# A minibinder against nicotinate-nucleotide adenylyltransferase

The starting design is a 67-residue minibinder that lays its helix, strands and loops against nicotinate-nucleotide adenylyltransferase from Aeromonadaceae.

Target: MSRIAVMGSAFNPPSLGHKDVVEQALTQCDQVWLVPAFRHAWGKNMAPYEYRCQMVKLFTQDLADPRVSMHAIEHKIATDKPVYSFDLLEALQAQLRPEDQLFLVIGPDNAAAFDKFYRADDIRHRWQLLVVKERVSVRSTKIRAALQHHKPVSAMTTPGVAAFLATHPMYGEASS

Starting binder: QPPKIDIIEKEIEDDEEALQDALDDIANFHRGAEMKKIDLGKVVIVIVIHPDGDIVIYIINRRKKKQ

In silico complex, binder last:
Amino acid sequence: MSRIAVMGSAFNPPSLGHKDVVEQALTQCDQVWLVPAFRHAWGKNMAPYEYRCQMVKLFTQDLADPRVSMHAIEHKIATDKPVYSFDLLEALQAQLRPEDQLFLVIGPDNAAAFDKFYRADDIRHRWQLLVVKERVSVRSTKIRAALQHHKPVSAMTTPGVAAFLATHPMYGEASS
Amino acid sequence: QPPKIDIIEKEIEDDEEALQDALDDIANFHRGAEMKKIDLGKVVIVIVIHPDGDIVIYIINRRKKKQ
Repeated sequence: MSRIAVMGSAFNPPSLGHKDVVEQALTQCDQVWLVPAFRHAWGKNMAPYEYRCQMVKLFTQDLADPRVSMHAIEHKIATDKPVYSFDLLEALQAQLRPEDQLFLVIGPDNAAAFDKFYRADDIRHRWQLLVVKERVSVRSTKIRAALQHHKPVSAMTTPGVAAFLATHPMYGEASS
Repeated sequence: QPPKIDIIEKEIEDDEEALQDALDDIANFHRGAEMKKIDLGKVVIVIVIHPDGDIVIYIINRRKKKQ
């Protein structure tokens, strides 16, 4: 029986905030599965899915923990419509034994409002929530802003991700 | 059955980074759902439409920090 934390995020880009969430999840779970979002509502300013998956791969390599892995599966669930948390959890559970437990990683505000989630009751019936706190206040937005102002990002993410960002402009830092 | 409408109020600092953080959180939470944003300056409204027709409305209040 395995306890598996599911961390669904845009990873746009991965940050030290994401790293801290992974560390919190590992205190309660045996594995952490990082699931890059395929579609996103604000996608006009998002890095391409392929780049985000490459950055999550580099992020995972930098963490150097075999309990943490990337599961880039949302494009296999749906390509022409959103993948909701229920759809993701159902697809992941199908790859597992019935006794394996999935924990949906969620912040405190979203946990308090969880009843407003699409199919929230179905999710609570079948799976558990793992509520994490923001202990490291470094989010993707901060990294994107720094890149747009030509500021260094090495203190905001992991070395492999920082190197990738330095060689692949993707957040508008080239415009004048 | 008539669709449910839920309202969520958020209060954020009056700066662009705080707004982008809030917008990222909403989009990550609802994972690419159909959304509309109405920027009224000190108030930003985000309307999220679920596949079953239910609606979640975020009212994001942009307030100055107290001294």

The binder's Asp21, Asp24 and Asp25 face the target's Arg139, Thr141 and Arg144. Its Phe29 rests against the target's Ile106, Asn110 and Phe117, while Leu23, Ala27, Met35, Lys37 and Val46 surround the target's Trp42.

All structures and outcomes here are computational predictions, with nothing measured. Each step mutates the binder and is compared with the reference, the best design so far.

## Step 1: serine in place of Asn28, histidine in place of Phe29

This variant's engagement with the target likely fades sharply. Ser28 loses asparagine's hydrogen bond to the backbone of target Ala10. His29 hydrogen-bonds to target Asn110 but leaves Ile106, perhaps a poor trade beside a hydrophobic patch.

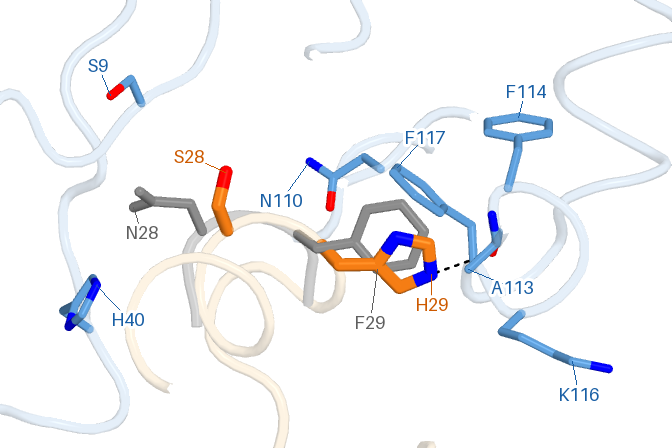
Binder Ser28 and His29 near target Asn110 and Phe117, with old side chains gray, new ones orange and target residues blue. Only one of the repeated predictions is pictured each time, with dashes for its possible hydrogen bonds; only those that persist from model to model count as bonds in the text.

## Step 2: lysine in place of Asp21, methionine in place of Arg31

Per the model, this pair probably lowers affinity greatly, and no reliable pose emerges. Asp21 hydrogen-bonds to target Thr141 beside Arg139, where lysine could be repelled. Methionine cannot keep Arg31's salt bridge to target Glu74.

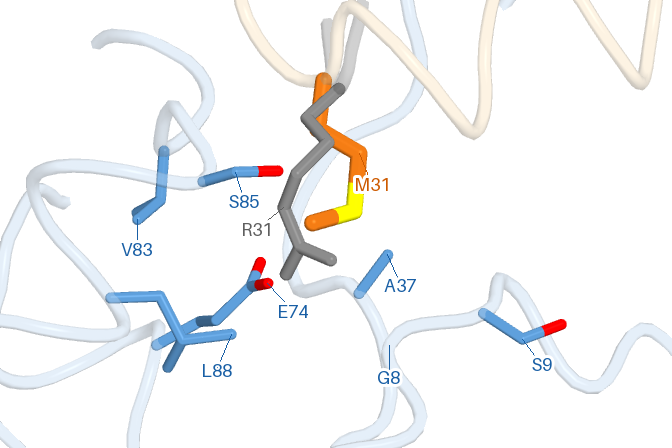
Methionine in place of binder Arg31, with target Glu74 and Val83.

## Step 3: isoleucine in place of Phe29, leucine in place of Gly32, aspartate in place of His50, phenylalanine in place of Asp52

The predicted consequence is severely weakened binding, with no dependable placement. The mutations disturb Phe29's hydrophobic contacts, a glycine close to the target's Arg39 loop, and two residues touching target Tyr118. Their effects cannot be separated.

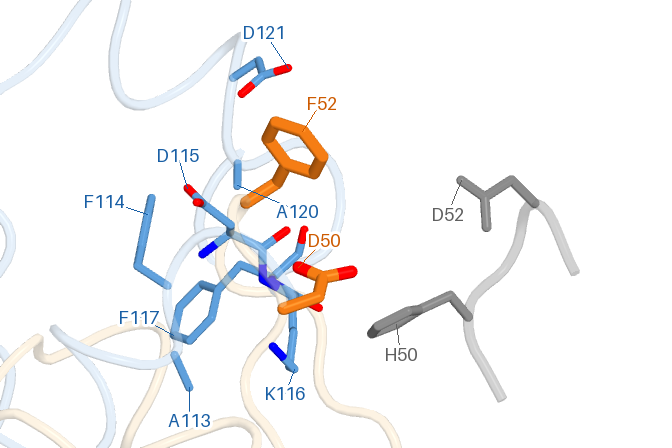
Binder Asp50 and Phe52, laid onto the earlier design's pose, near target Lys116 and Phe117.

## Step 4: leucine in place of Glu17, proline in place of Glu34

Engagement likely intensifies, and both mutations enter the reference. Position 17 shifts from target Lys142 to Thr141, whose methyl group may suit leucine. Pro34 grazes target Tyr84, where glutamate made no lasting contact, and may stiffen the binder's loop.

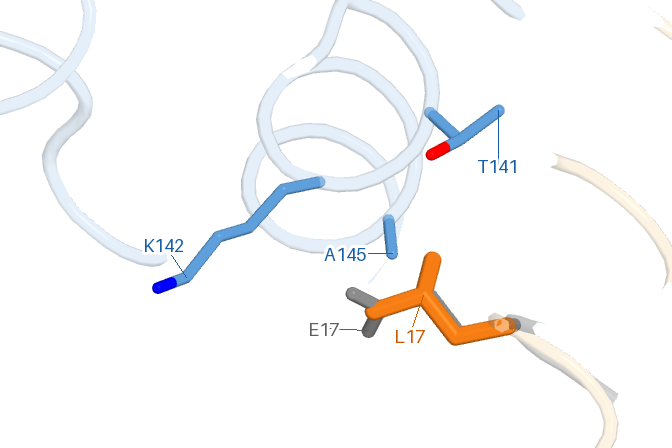
Leucine in place of binder Glu17, with target Thr141 and Lys142.

## Step 5: valine in place of Leu23, aspartate in place of Asn28, leucine in place of Phe29 and Met35

The model suggests much lower affinity. Val23 loses a backbone hydrogen bond to target Trp42, Leu29 leaves target Ile106 and Phe114, and Leu35 leaves target Ala41. Asp28 keeps the bond to target Ala10. Several small losses may add up, despite new contacts with target Pro82.

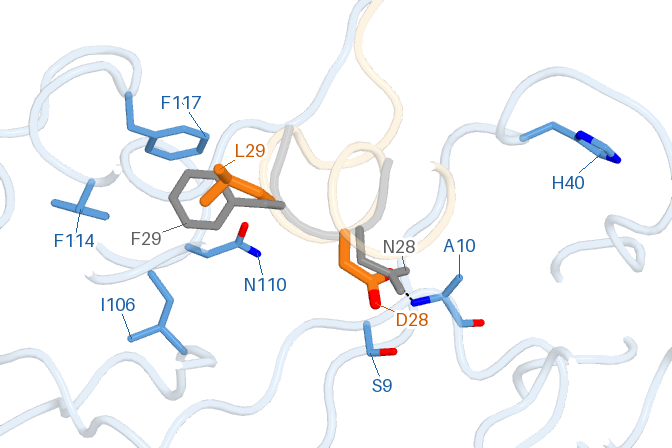
Binder Leu29 and Asp28, with target Ala10, Ile106 and Phe117.

## Step 6: glutamine in place of Asp6, arginine in place of Lys10, glutamate in place of Gln20 and Asp25

The expected result is weakened binding. Gln6 and Glu20 retain their target partners, Lys116 and Thr141, and Arg10 only brushes target Asn110. Glu25 is the likeliest suspect: the longer acid gives up the salt bridge to target Arg139 and approaches the like-charged Asp109.

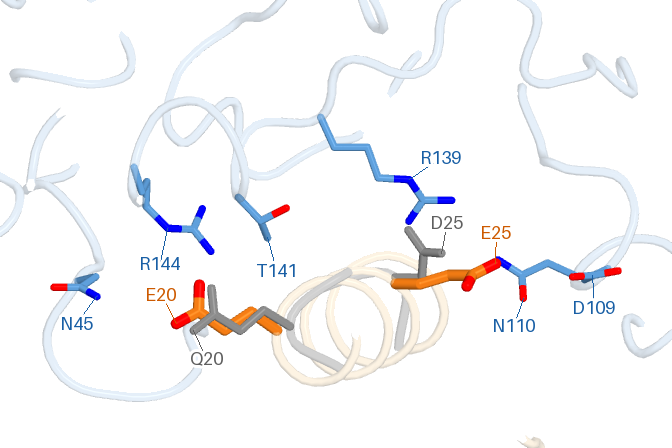
Binder Glu20 and Glu25, with target Asp109, Arg139 and Thr141.

## Step 7: glutamate in place of Asp6, leucine in place of Gln20, alanine in place of Gly32, glycine in place of Tyr58

Engagement likely fades drastically, and the model cannot place the binder with confidence. Gly32 makes a main-chain hydrogen bond with target Arg39, and even a methyl group might crowd that approach. Removing Tyr58 could also destabilize the binder's sheet.

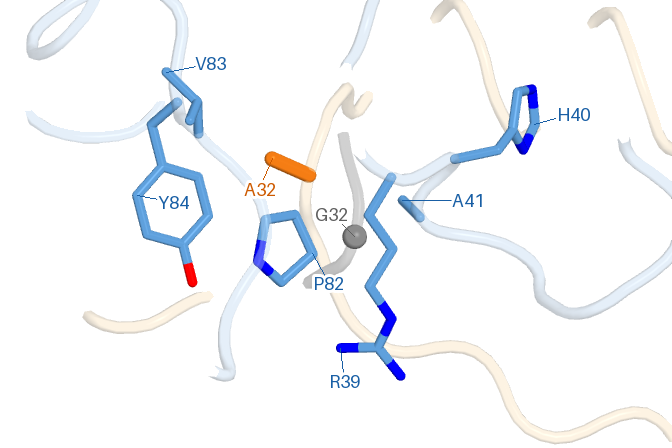
Alanine in place of binder Gly32, with target Arg39, His40 and Pro82.

## Step 8: methionine in place of Phe29, glutamine in place of His50

By the model's account, this pair probably boosts affinity, and both mutations are carried forward. Flexible, nonpolar Met29 keeps phenylalanine's contacts with target Ile106, Asn110, Phe114 and Phe117. Gln50 preserves the hydrogen bond to the backbone of target Lys116 and adds one to that of Tyr118. Binder Asp21 also gains a salt bridge to target Arg139.

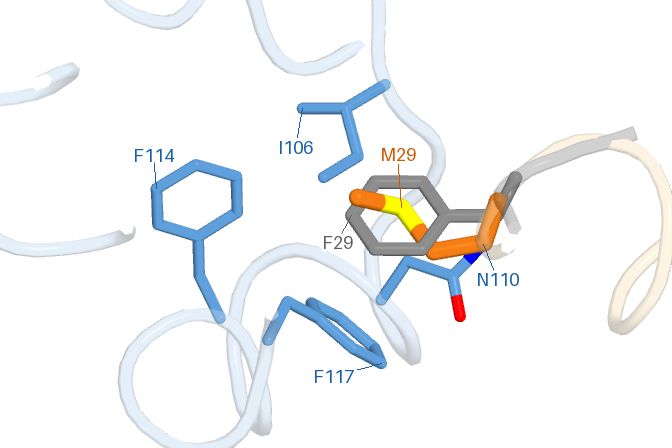
Methionine in place of binder Phe29, with target Ile106, Asn110, Phe114 and Phe117.

## Step 9: glycine in place of Ala27, valine in place of Met29

The computed consequence is roughly preserved binding, so the reference stands. Gly27 loosens contact with target His40 and Trp42, and Val29 leaves Ile106 and Phe114. Salt bridges to target Asp109 and Arg139 disappear, perhaps offset by new hydrogen bonds to Lys116 and Asn110. Filling the hydrophobic patch completely seems optional.

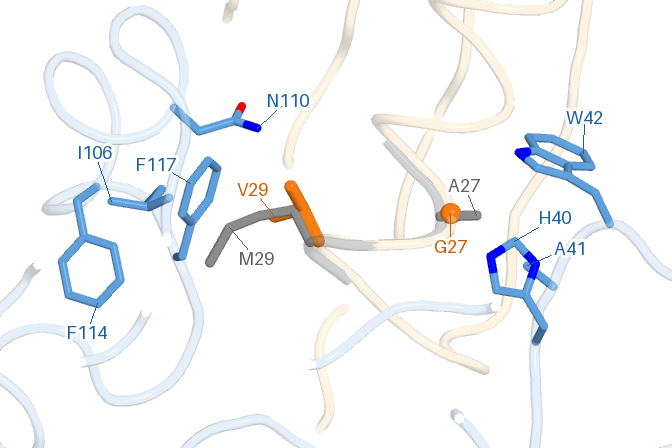
Binder Val29 and Gly27, with target Trp42, Asn110 and Phe117.

## Step 10: tryptophan in place of Asp6, glutamine in place of Asp24, threonine in place of Asn28, asparagine in place of Arg31

This variant's engagement likely fades. Neutral Gln24 loses the salt bridge to target Arg144. Asn31 gives up bonds to target Glu74, Ala41 and Val83, while gaining one to Ser85. Trp6 stays against target Lys116, and position 28 remains peripheral. Lost polar pairing is a plausible cause.

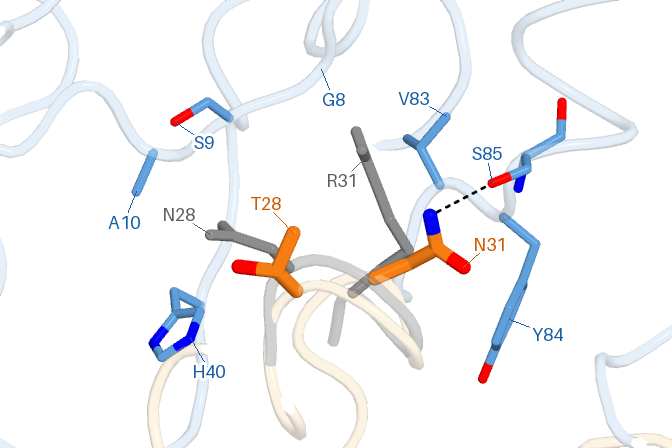
Binder Asn31 and Thr28, with target Gly8, Val83, Tyr84 and Ser85.

## Step 11: serine in place of Asp6, asparagine in place of Gln20

In the model, these mutations probably leave affinity about the same, and neither is kept. The shorter side chains still reach target Lys116 and Thr141, respectively. Salt bridges to target Asp109 and Arg139 lapse elsewhere, apparently at little cost.

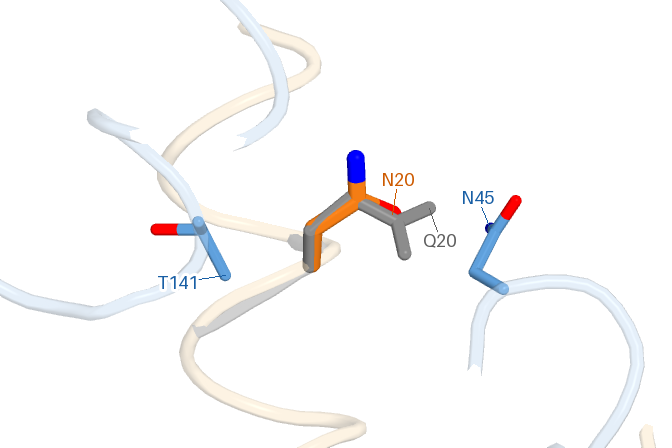
Asparagine in place of binder Gln20, with target Asn45 and Thr141.

## Step 12: phenylalanine in place of Leu17, asparagine in place of Met29, histidine in place of Lys37, methionine in place of Asp52

The predicted outcome is greatly weakened binding. Phe17 reaches further, to target Lys142 and Ala145, and His37 stays on Trp42, but Met52 loses Tyr118. Like histidine earlier, Asn29 hydrogen-bonds to target Asn110 and leaves Ile106, hinting that polarity suits this position poorly.

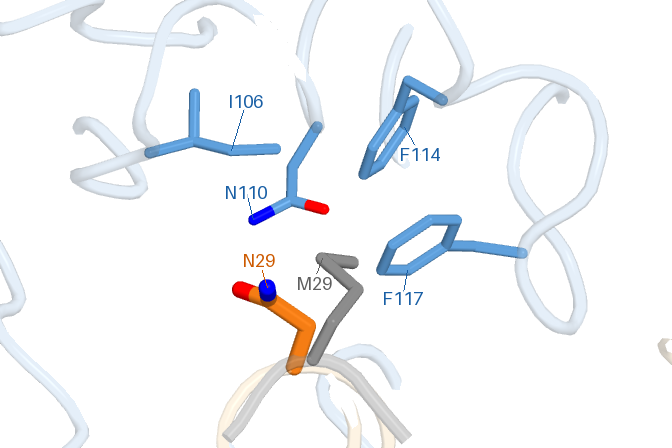
Asparagine in place of binder Met29, with target Asn110 and Phe117.

## Step 13: leucine in place of Arg31, threonine in place of Gln50

Engagement likely falls steeply, with no trustworthy pose. Leucine cannot reproduce arginine's salt bridge to target Glu74, and threonine may be too short for glutamine's bonds to the target backbone. Either could be responsible.

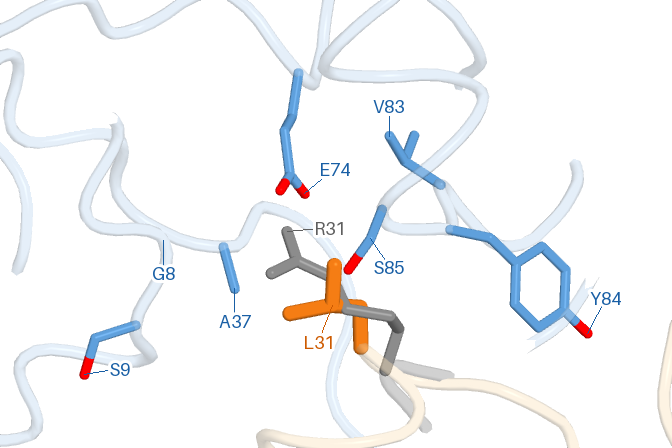
Leucine in place of binder Arg31, with target Glu74, Val83 and Tyr84.

## Step 14: arginine in place of Lys10, glutamate in place of Gln20, glycine in place of Ala27, proline in place of Arg31

Per the model, this set probably boosts affinity, and it becomes the reference. Arg10 trades lysine's salt bridge with target Asp109 for hydrogen bonds to that residue's backbone and to Asn110. Glu20 stays on target Thr141, while Gly27 only skims Trp42. The salt bridges to target Arg139 vanish, but binder Ile7, Asp25 and Asn28 gain hydrogen bonds.

Pro31 keeps only target Tyr84, so the Glu74 salt bridge is dispensable here. Proline may instead favor a useful loop shape, though no variant isolates it.

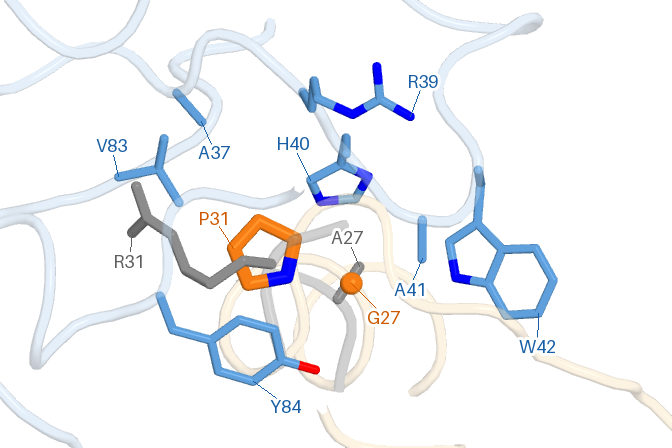
Binder Pro31 and Gly27, with target His40, Trp42 and Tyr84.

## Step 15: glutamate in place of Asn28, lysine in place of Arg62

The modelled consequence is essentially preserved binding, and the reference stays. Glu28 loses hydrogen bonds to target Ala10 and His40, while position 62 remains away from the interface. Binder Asp25 regains target Arg139 but nears Asp109. The contacts do not clearly explain the tie.

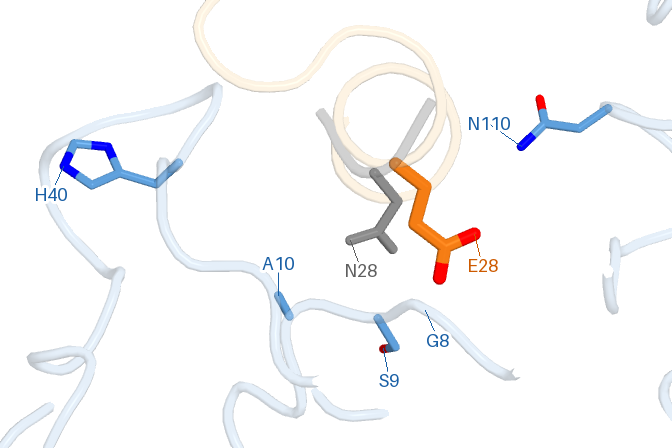
Glutamate in place of binder Asn28, with target Ala10, His40 and Asn110.

## The final design

The best design comes from step 14 and carries Arg10, Leu17, Glu20, Gly27, Met29, Pro31, Pro34 and Gln50. It is predicted to bind far better than the start, with a confidently modelled interface.

Final binder: QPPKIDIIEREIEDDELALEDALDDIGNMHPGAPMKKIDLGKVVIVIVIQPDGDIVIYIINRRKKKQ

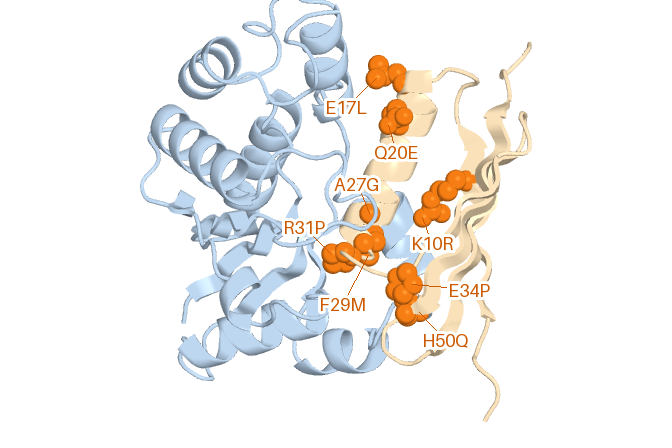
The final complex, with the target pale blue, the binder pale orange and side chains that differ from the start as orange spheres.

## What this target wants

Because mutations came in groups, each preference is an inference. The predictions favor nonpolar binder side chains around target Trp42 (Leu23, Met35, Val46) and against Phe117 (Ile8, Met29), with leucine at 17 beside Thr141. They favor aspartates at binder positions 21, 24 and 25, pairing with target Thr141, Arg144 and Asn110. Gln50 and Arg10 supply long hydrogen-bonding side chains that reach the target backbone, while Pro31 and Pro51 sit against target Tyr84.

Binder positions 6 and 20 tolerate small polar residues, and Asn28's hydrogen bonds appear expendable. The predictions argue against a polar residue at 29, a positive charge at 21, neutralizing Asp24, lengthening Asp25, shortening the side chain at 50, or adding one at Gly32.